User: The target is a bacterial DUF3301 domain-containing protein: MGEMFAILLLILGAGAFWHQRRQAELAWQYMRRYCQHHDLQLLSLARSHRALAHQPLRLLTYYEFEFSSDGESHYLGQLRMQGLQVVGVELPPHRVPTL
The starting minibinder is: MSERERRLAERREYEREYYRRKREEEGGLYEYMSEEEREEYEAMIEMAEDIIRNPGLSEATRRLAIAFAEALKAPLA

Co-folded model of the target and the binder:
Amino acid sequence: MGEMFAILLLILGAGAFWHQRRQAELAWQYMRRYCQHHDLQLLSLARSHRALAHQPLRLLTYYEFEFSSDGESHYLGQLRMQGLQVVGVELPPHRVPTL
Amino acid sequence: MSERERRLAERREYEREYYRRKREEEGGLYEYMSEEEREEYEAMIEMAEDIIRNPGLSEATRRLAIAFAEALKAPLA
Repeated sequence: MGEMFAILLLILGAGAFWHQRRQAELAWQYMRRYCQHHDLQLLSLARSHRALAHQPLRLLTYYEFEFSSDGESHYLGQLRMQGLQVVGVELPPHRVPTL
Repeated sequence: MSERERRLAERREYEREYYRRKREEEGGLYEYMSEEEREEYEAMIEMAEDIIRNPGLSEATRRLAIAFAEALKAPLA
């Protein structure tokens, strides 16, 4: 009885951990590609917080990332994920290299 | 201007520098963990350690809990 409960808790915990790790990996891969396509240097990425959105009810995970466009400035952007999907990326105004 | 908000901001900056250094040592980009995320990991570690300490459980269950706790501790180091 108690061992079955312990096993269920471990299965649920491992699933949640795997999901969070997988989500972070996908966020990282997405941001790396995004920065490569825009000639930006990705500096850091971290999960900031979670929020519940309404209509429909869904759990959003917010990631904060830092990037540089010229190697001297730091910019702070936000990545929003729902489950394993990227649902939004927000960038501040930043300097764009002249061709 | 709350003292709690100031302490949280200072802690976030300290944690960012700490994890940045660790990532540089490992040759990758760095990421840091928010206080809320850290609390979630710590709660899951405590649950696993309660299972590890339970003498009525099988060795297989104990080994699984140990492995789970170790996996959770890696991001916190």
Where do they meet?

Expert: The binder covers a target helix, from Glu3 past Leu10 to Phe17, and reaches the target's Trp28 and a strand carrying Leu43, Arg47 and Arg50. All structures and outcomes here come from computation, not experiment.

User: What does L29P+E40I do to the binder?

Expert: It is predicted to bind worse. Binder Leu29 normally rests against target Trp28 and Leu43, while Glu40 forms salt bridges with target Arg47 and Arg50. The candidate cannot be placed reliably, and neither edit can be blamed alone.

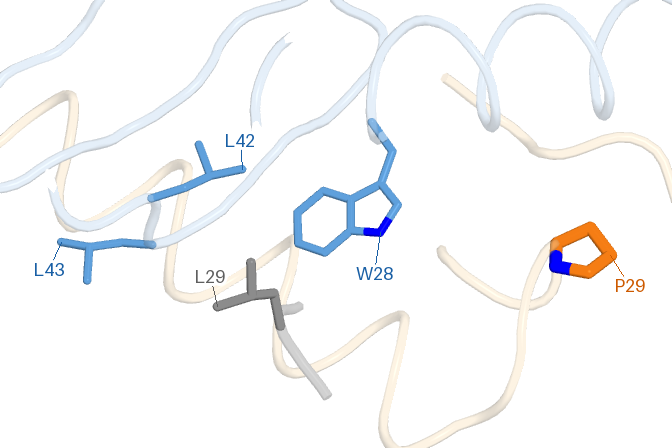
L29P overlaid on the earlier pose, with the old side chain gray, the new orange, and target Trp28, Leu42 and Leu43 blue. In every panel, a dashed line is a polar contact in that particular model; the discussion ignores those that don't recur across predictions.

User: And E37D+Y41L+M47F?

Expert: This is a poorer predicted binder than the start. The replaced residues touch target Arg47, Phe17 and Leu9, respectively. Without a trustworthy pose, the cause stays open.

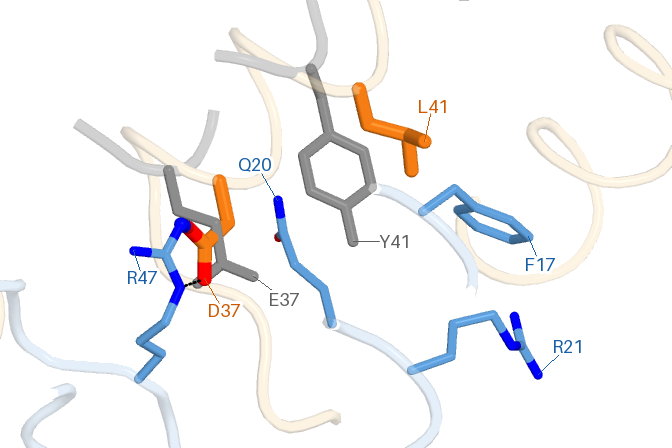
Y41L and E37D near target Phe17 and Arg47.

User: What about E37K?

Expert: It is predicted to bind worse. Its placement is uncertain, but binder Glu37 lies against target Arg47, so lysine may introduce charge repulsion.

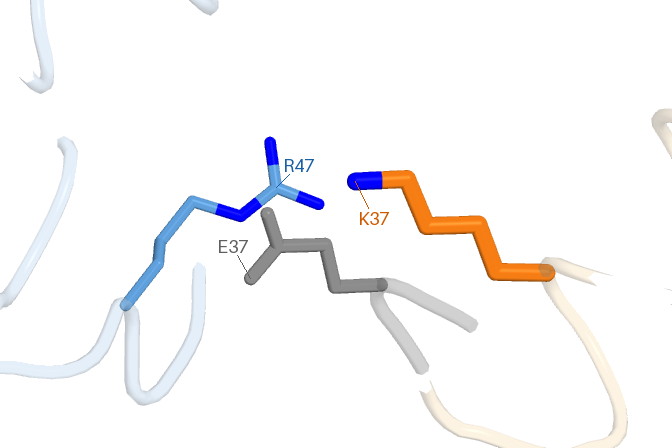
E37K overlaid on the earlier pose, beside target Arg47.

User: How does E31M+P75E fare?

Expert: It is predicted to bind better and becomes the best design so far. Both old residues only graze the target. Binder Met31 now nestles against the hydrophobic target residues Ala24, Trp28 and Leu45, while binder Glu75 touches target Phe17 and forms a salt bridge with Arg21. Either edit could contribute.

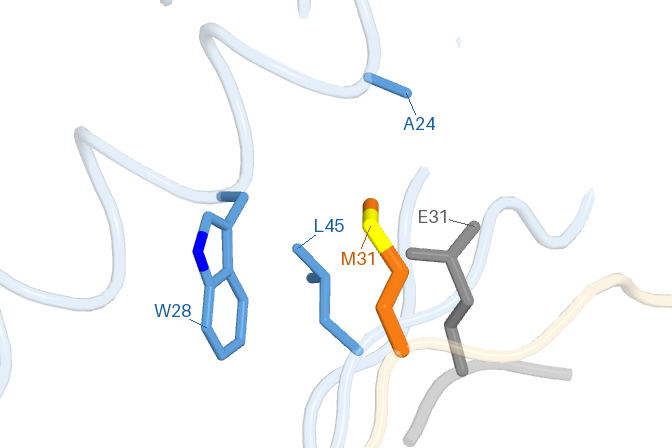
E31M with target Ala24, Trp28 and Leu45.

User: Adding E40A+L64F to that?

Expert: The result is a poorer predicted binder. Binder Phe64 meets target Leu10 more fully than leucine does, but Ala40 gives up the salt bridges to target Arg47 and Arg50. The binder shifts and loses hydrogen bonds to the target strand, although its Glu37 now pairs with Arg47.

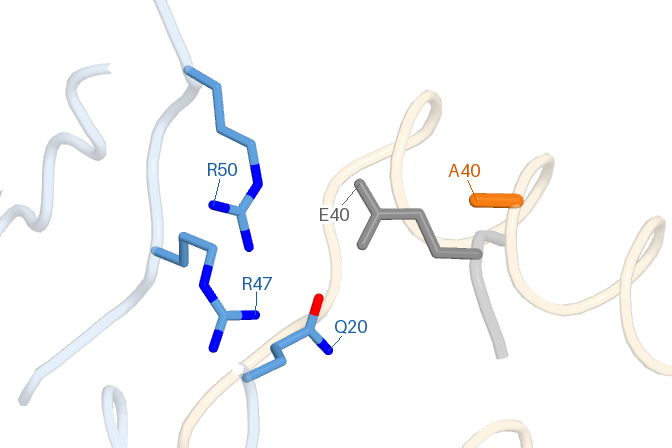
E40A near target Arg47 and Arg50.

User: What does E37R do?

Expert: This candidate is predicted to bind worse. Arginine still touches target Arg47 but loses the hydrogen bond that binder Glu37 makes to target Gln20 in the best design so far, and the pose moves. As with lysine, positive charge seems unwelcome here.

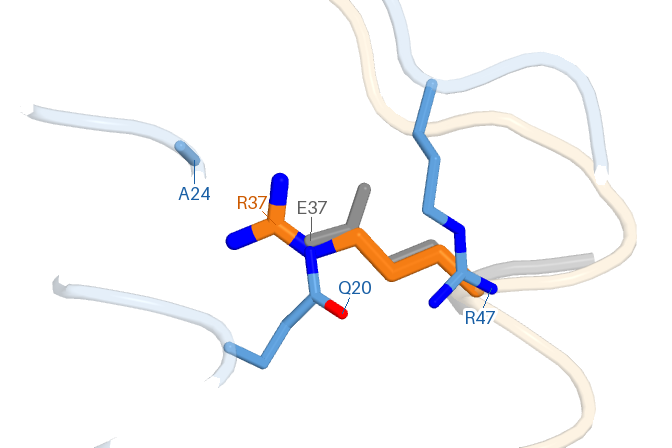
E37R near target Gln20 and Arg47.

User: And R20N+Y32F+E37T?

Expert: Together they make a poorer predicted binder. Binder position 20 loses only marginal contacts. Phe32 keeps the backbone hydrogen bond to target Leu45 but leaves Ala46, and binder Thr37 hydrogen-bonds to target Arg47 instead of Gln20. Their effects cannot be separated.

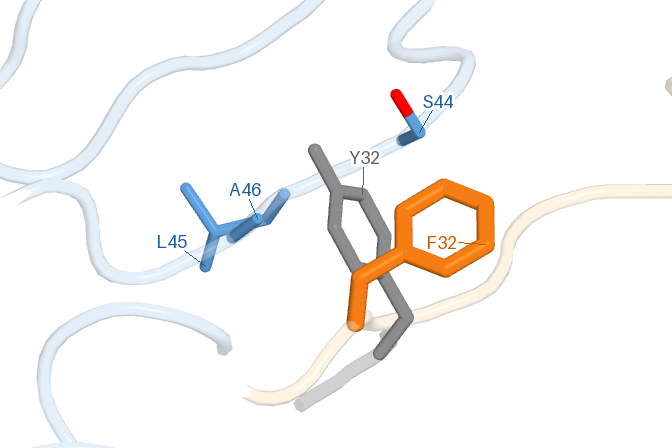
Y32F beside target Ser44, Leu45 and Ala46.

User: What about E40S?

Expert: It is predicted to bind far worse, with no dependable pose. Short, neutral serine cannot reproduce glutamate's salt bridges to target Arg47 and Arg50, suggesting that this charge pairing anchors the binder.

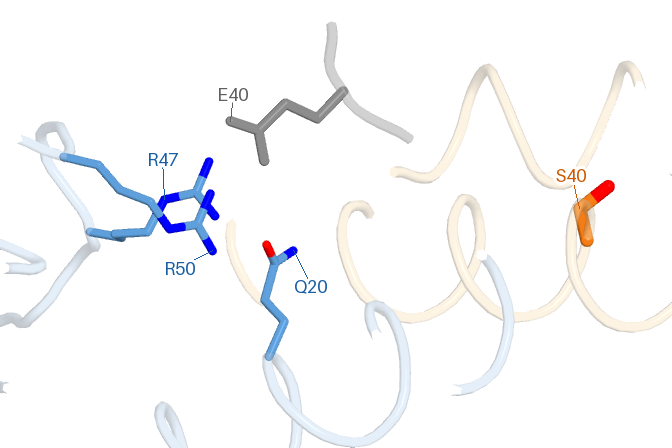
E40S overlaid on the earlier pose, near target Arg47 and Arg50.

User: How about E40H+E75Y?

Expert: That pair is predicted to bind worse. Binder His40 merely brushes target Gln20, and binder Tyr75 lies against target Phe17 and Arg21. Both positions lose their salt bridges, a plausible cause.

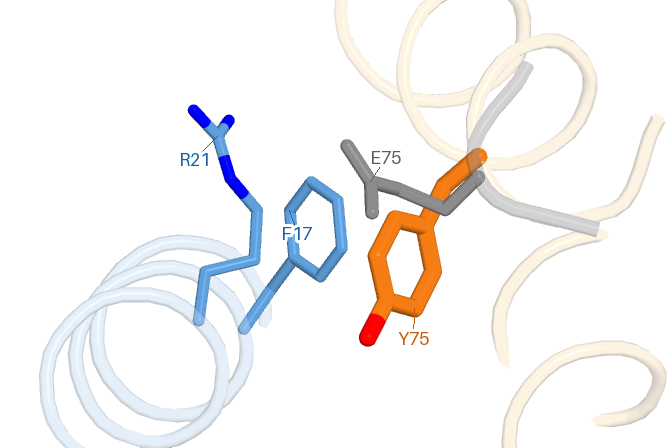
E75Y beside target Phe17 and Arg21.

User: And L29P alone?

Expert: It is a far better predicted binder and is carried forward. Proline keeps leucine's contacts with target Trp28, Leu42 and Leu43, while binder Tyr30 gains a backbone hydrogen bond to Leu43. Proline's ring restricts the backbone and may hold this loop ready for strand pairing. That points to E40I as the earlier problem, though the surrounding sequence differs.

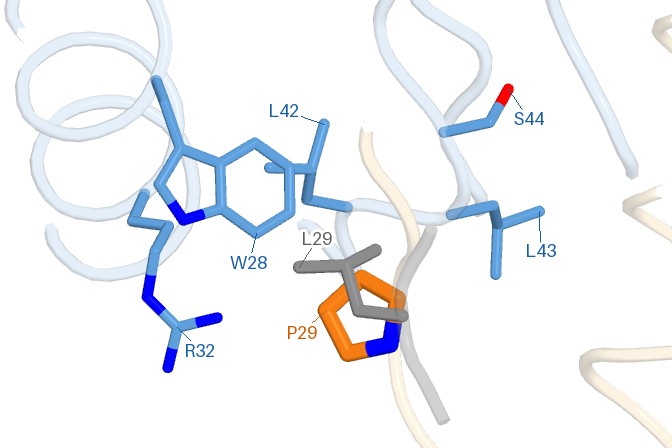
L29P against target Trp28, Leu42 and Leu43.

User: What comes of Y30H+E37L+Y41F?

Expert: The candidate is predicted to bind worse. Binder His30 preserves the backbone pairing, and Leu37 and Phe41 keep their contacts while adding target Gln20. Losing a negative charge near target Arg47 might matter, but the contacts give no clear explanation.

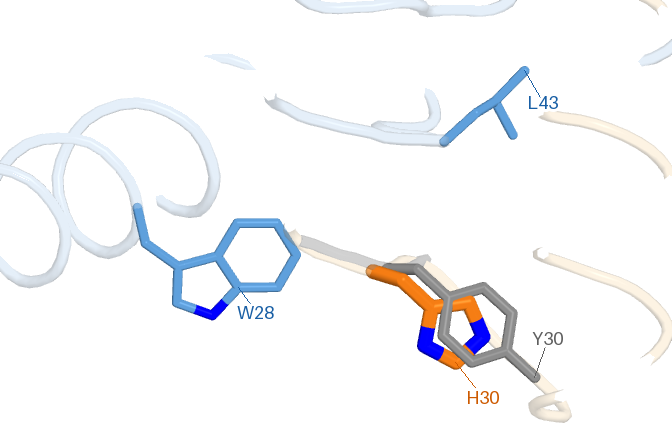
Y30H near target Trp28 and Leu43.

User: What does M31E do?

Expert: This reversal gives a poorer predicted binder. Glutamate touches target Trp28 but loses Ala24 and Leu45. That isolates a benefit from methionine, probably because its flexible, nonpolar chain suits this hydrophobic patch.

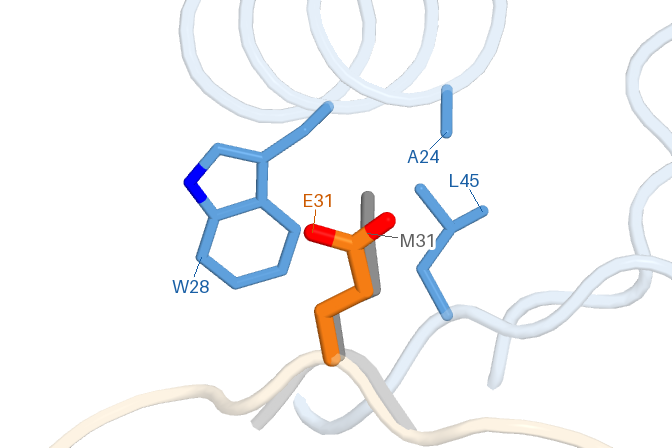
M31E with target Ala24, Trp28 and Leu45.

User: And P29Y+S58A?

Expert: It is predicted to bind far worse. Binder Tyr29 keeps target Leu43 but loses Trp28 and Leu42. Binder Ala58 retains the backbone hydrogen bond to target Glu3 but lacks the hydroxyl for serine's side-chain bond. Both losses may count.

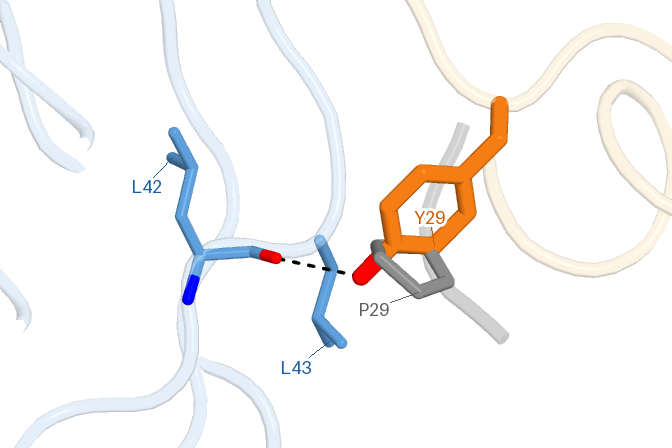
P29Y near target Leu42 and Leu43, with the old binder overlaid on the new pose.

User: How does Y32L+M33P+F68A fare?

Expert: It is a far poorer predicted binder and cannot be positioned with confidence. Binder Tyr32 normally pairs with target Leu45, and proline next door could distort that pairing, although Met33 has no stable contact itself. Alanine also removes the binder ring covering target Leu10, Gly13, Ala14 and Phe17.

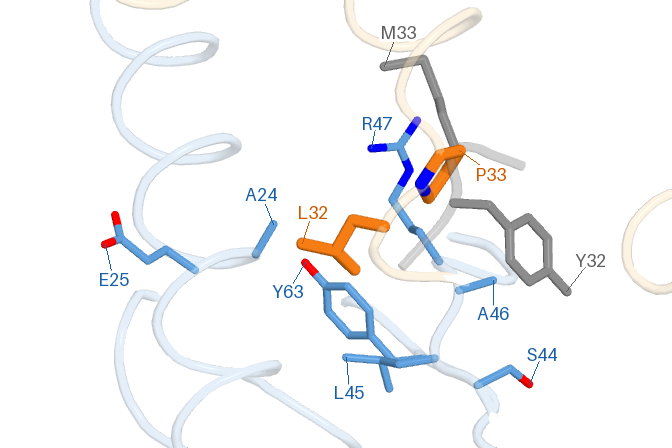
Y32L and M33P near target Ser44 through Arg47.

User: What about A65V+F68V?

Expert: This one is also predicted to bind far worse, and its pose is unreliable. Binder Val65 may crowd target Leu10, while binder Val68 may be too short to fill the space over the target's small Gly13 and Ala14.

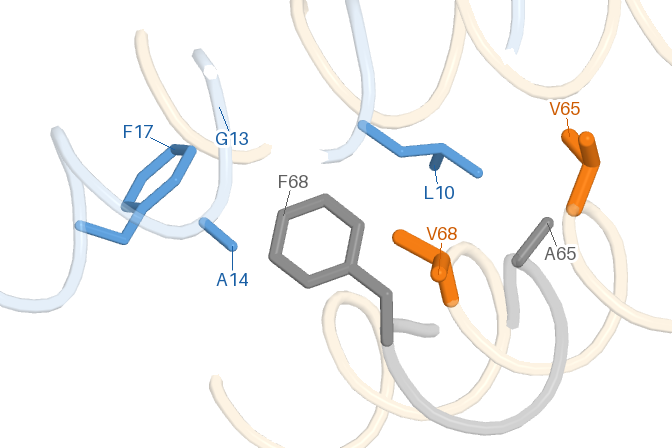
A65V and F68V facing target Leu10, Gly13, Ala14 and Phe17.

User: And Y41E?

Expert: That edit makes a far poorer predicted binder. Tyrosine sits against target Phe17, which glutamate hardly reaches, and binder Phe68 and Ala71 lose it too. A charge probably disrupts this hydrophobic cluster.

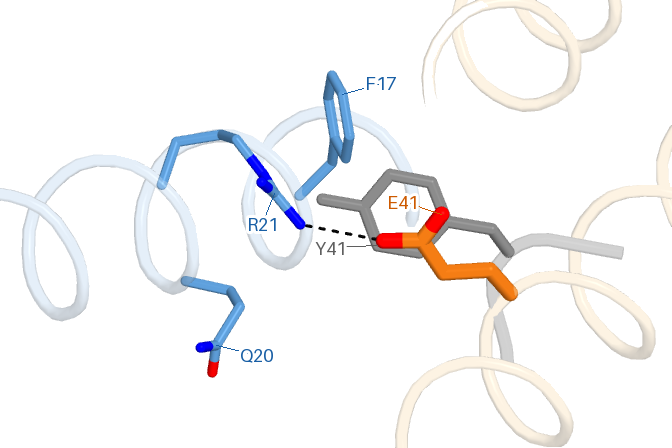
Y41E near target Phe17, Gln20 and Arg21.

User: What does R16K+Y30K+E75H give?

Expert: It is predicted to bind better, so all three edits stay. Binder Lys16 touches target Glu72, giving up arginine's salt bridge to Glu64 and contact with Leu76. Binder Lys30 preserves the backbone pairing, and His75 lies against target Phe17 and Arg21 without the salt bridge. These contacts do not explain the gain.

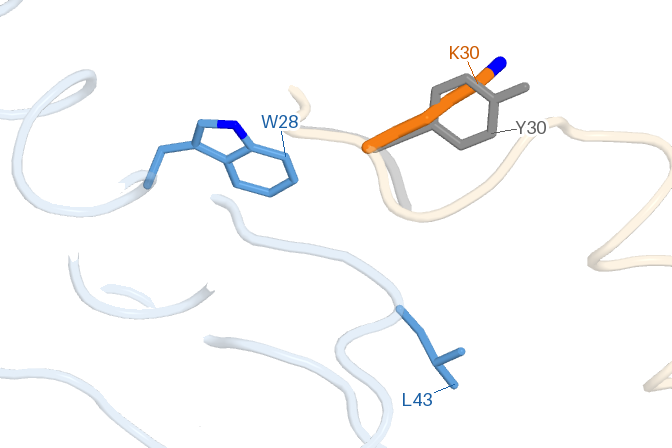
Y30K near target Trp28 and Leu43.

User: And Y32F+E37F?

Expert: The pair is predicted to bind far worse. Binder Phe32 extends the backbone pairing to target Arg47, and binder Phe37 spreads along target Arg47 through Arg50. However, the hydrogen bond to target Gln20 disappears, as does binder Glu40's salt bridge to Arg47. The added contacts apparently cannot replace those polar ones.

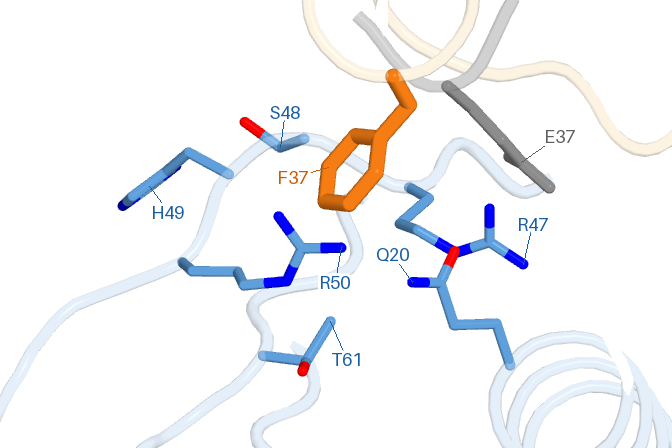
E37F near target Gln20 and Arg47 through Arg50.

User: Which design is best overall?

Expert: The one carrying R16K+L29P+Y30K+E31M+P75H, a far better predicted binder than the start, with a confidently modelled interface: MSERERRLAERREYEKEYYRRKREEEGGPKMYMSEEEREEYEAMIEMAEDIIRNPGLSEATRRLAIAFAEALKAHLA

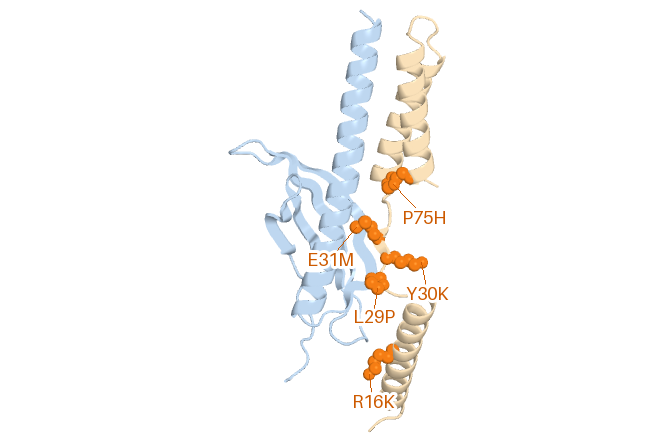
The final complex, target pale blue and binder pale orange, with side chains changed from the start as orange spheres.

User: What does this target want from a binder?

Expert: Along the target strand, the predictions favor binder Pro29 against target Trp28, Leu42 and Leu43, backbone pairing through binder positions 30 and 32, and nonpolar Met31 between them. They favor acidic binder Glu37 and Glu40 near target Arg47.

Along the target helix, they favor aromatic binder Tyr41 on target Phe17. Binder Phe68 over target Gly13 and Ala14, binder Ser58 bonding to target Glu3, and binder His75 beside target Arg21 also fit, though their support comes only from combined edits.

They disfavor positive charge at binder position 37, removing the acid at 40, and glutamate at the hydrophobic positions 31 and 41. Shrinking Phe68 is probably best avoided too.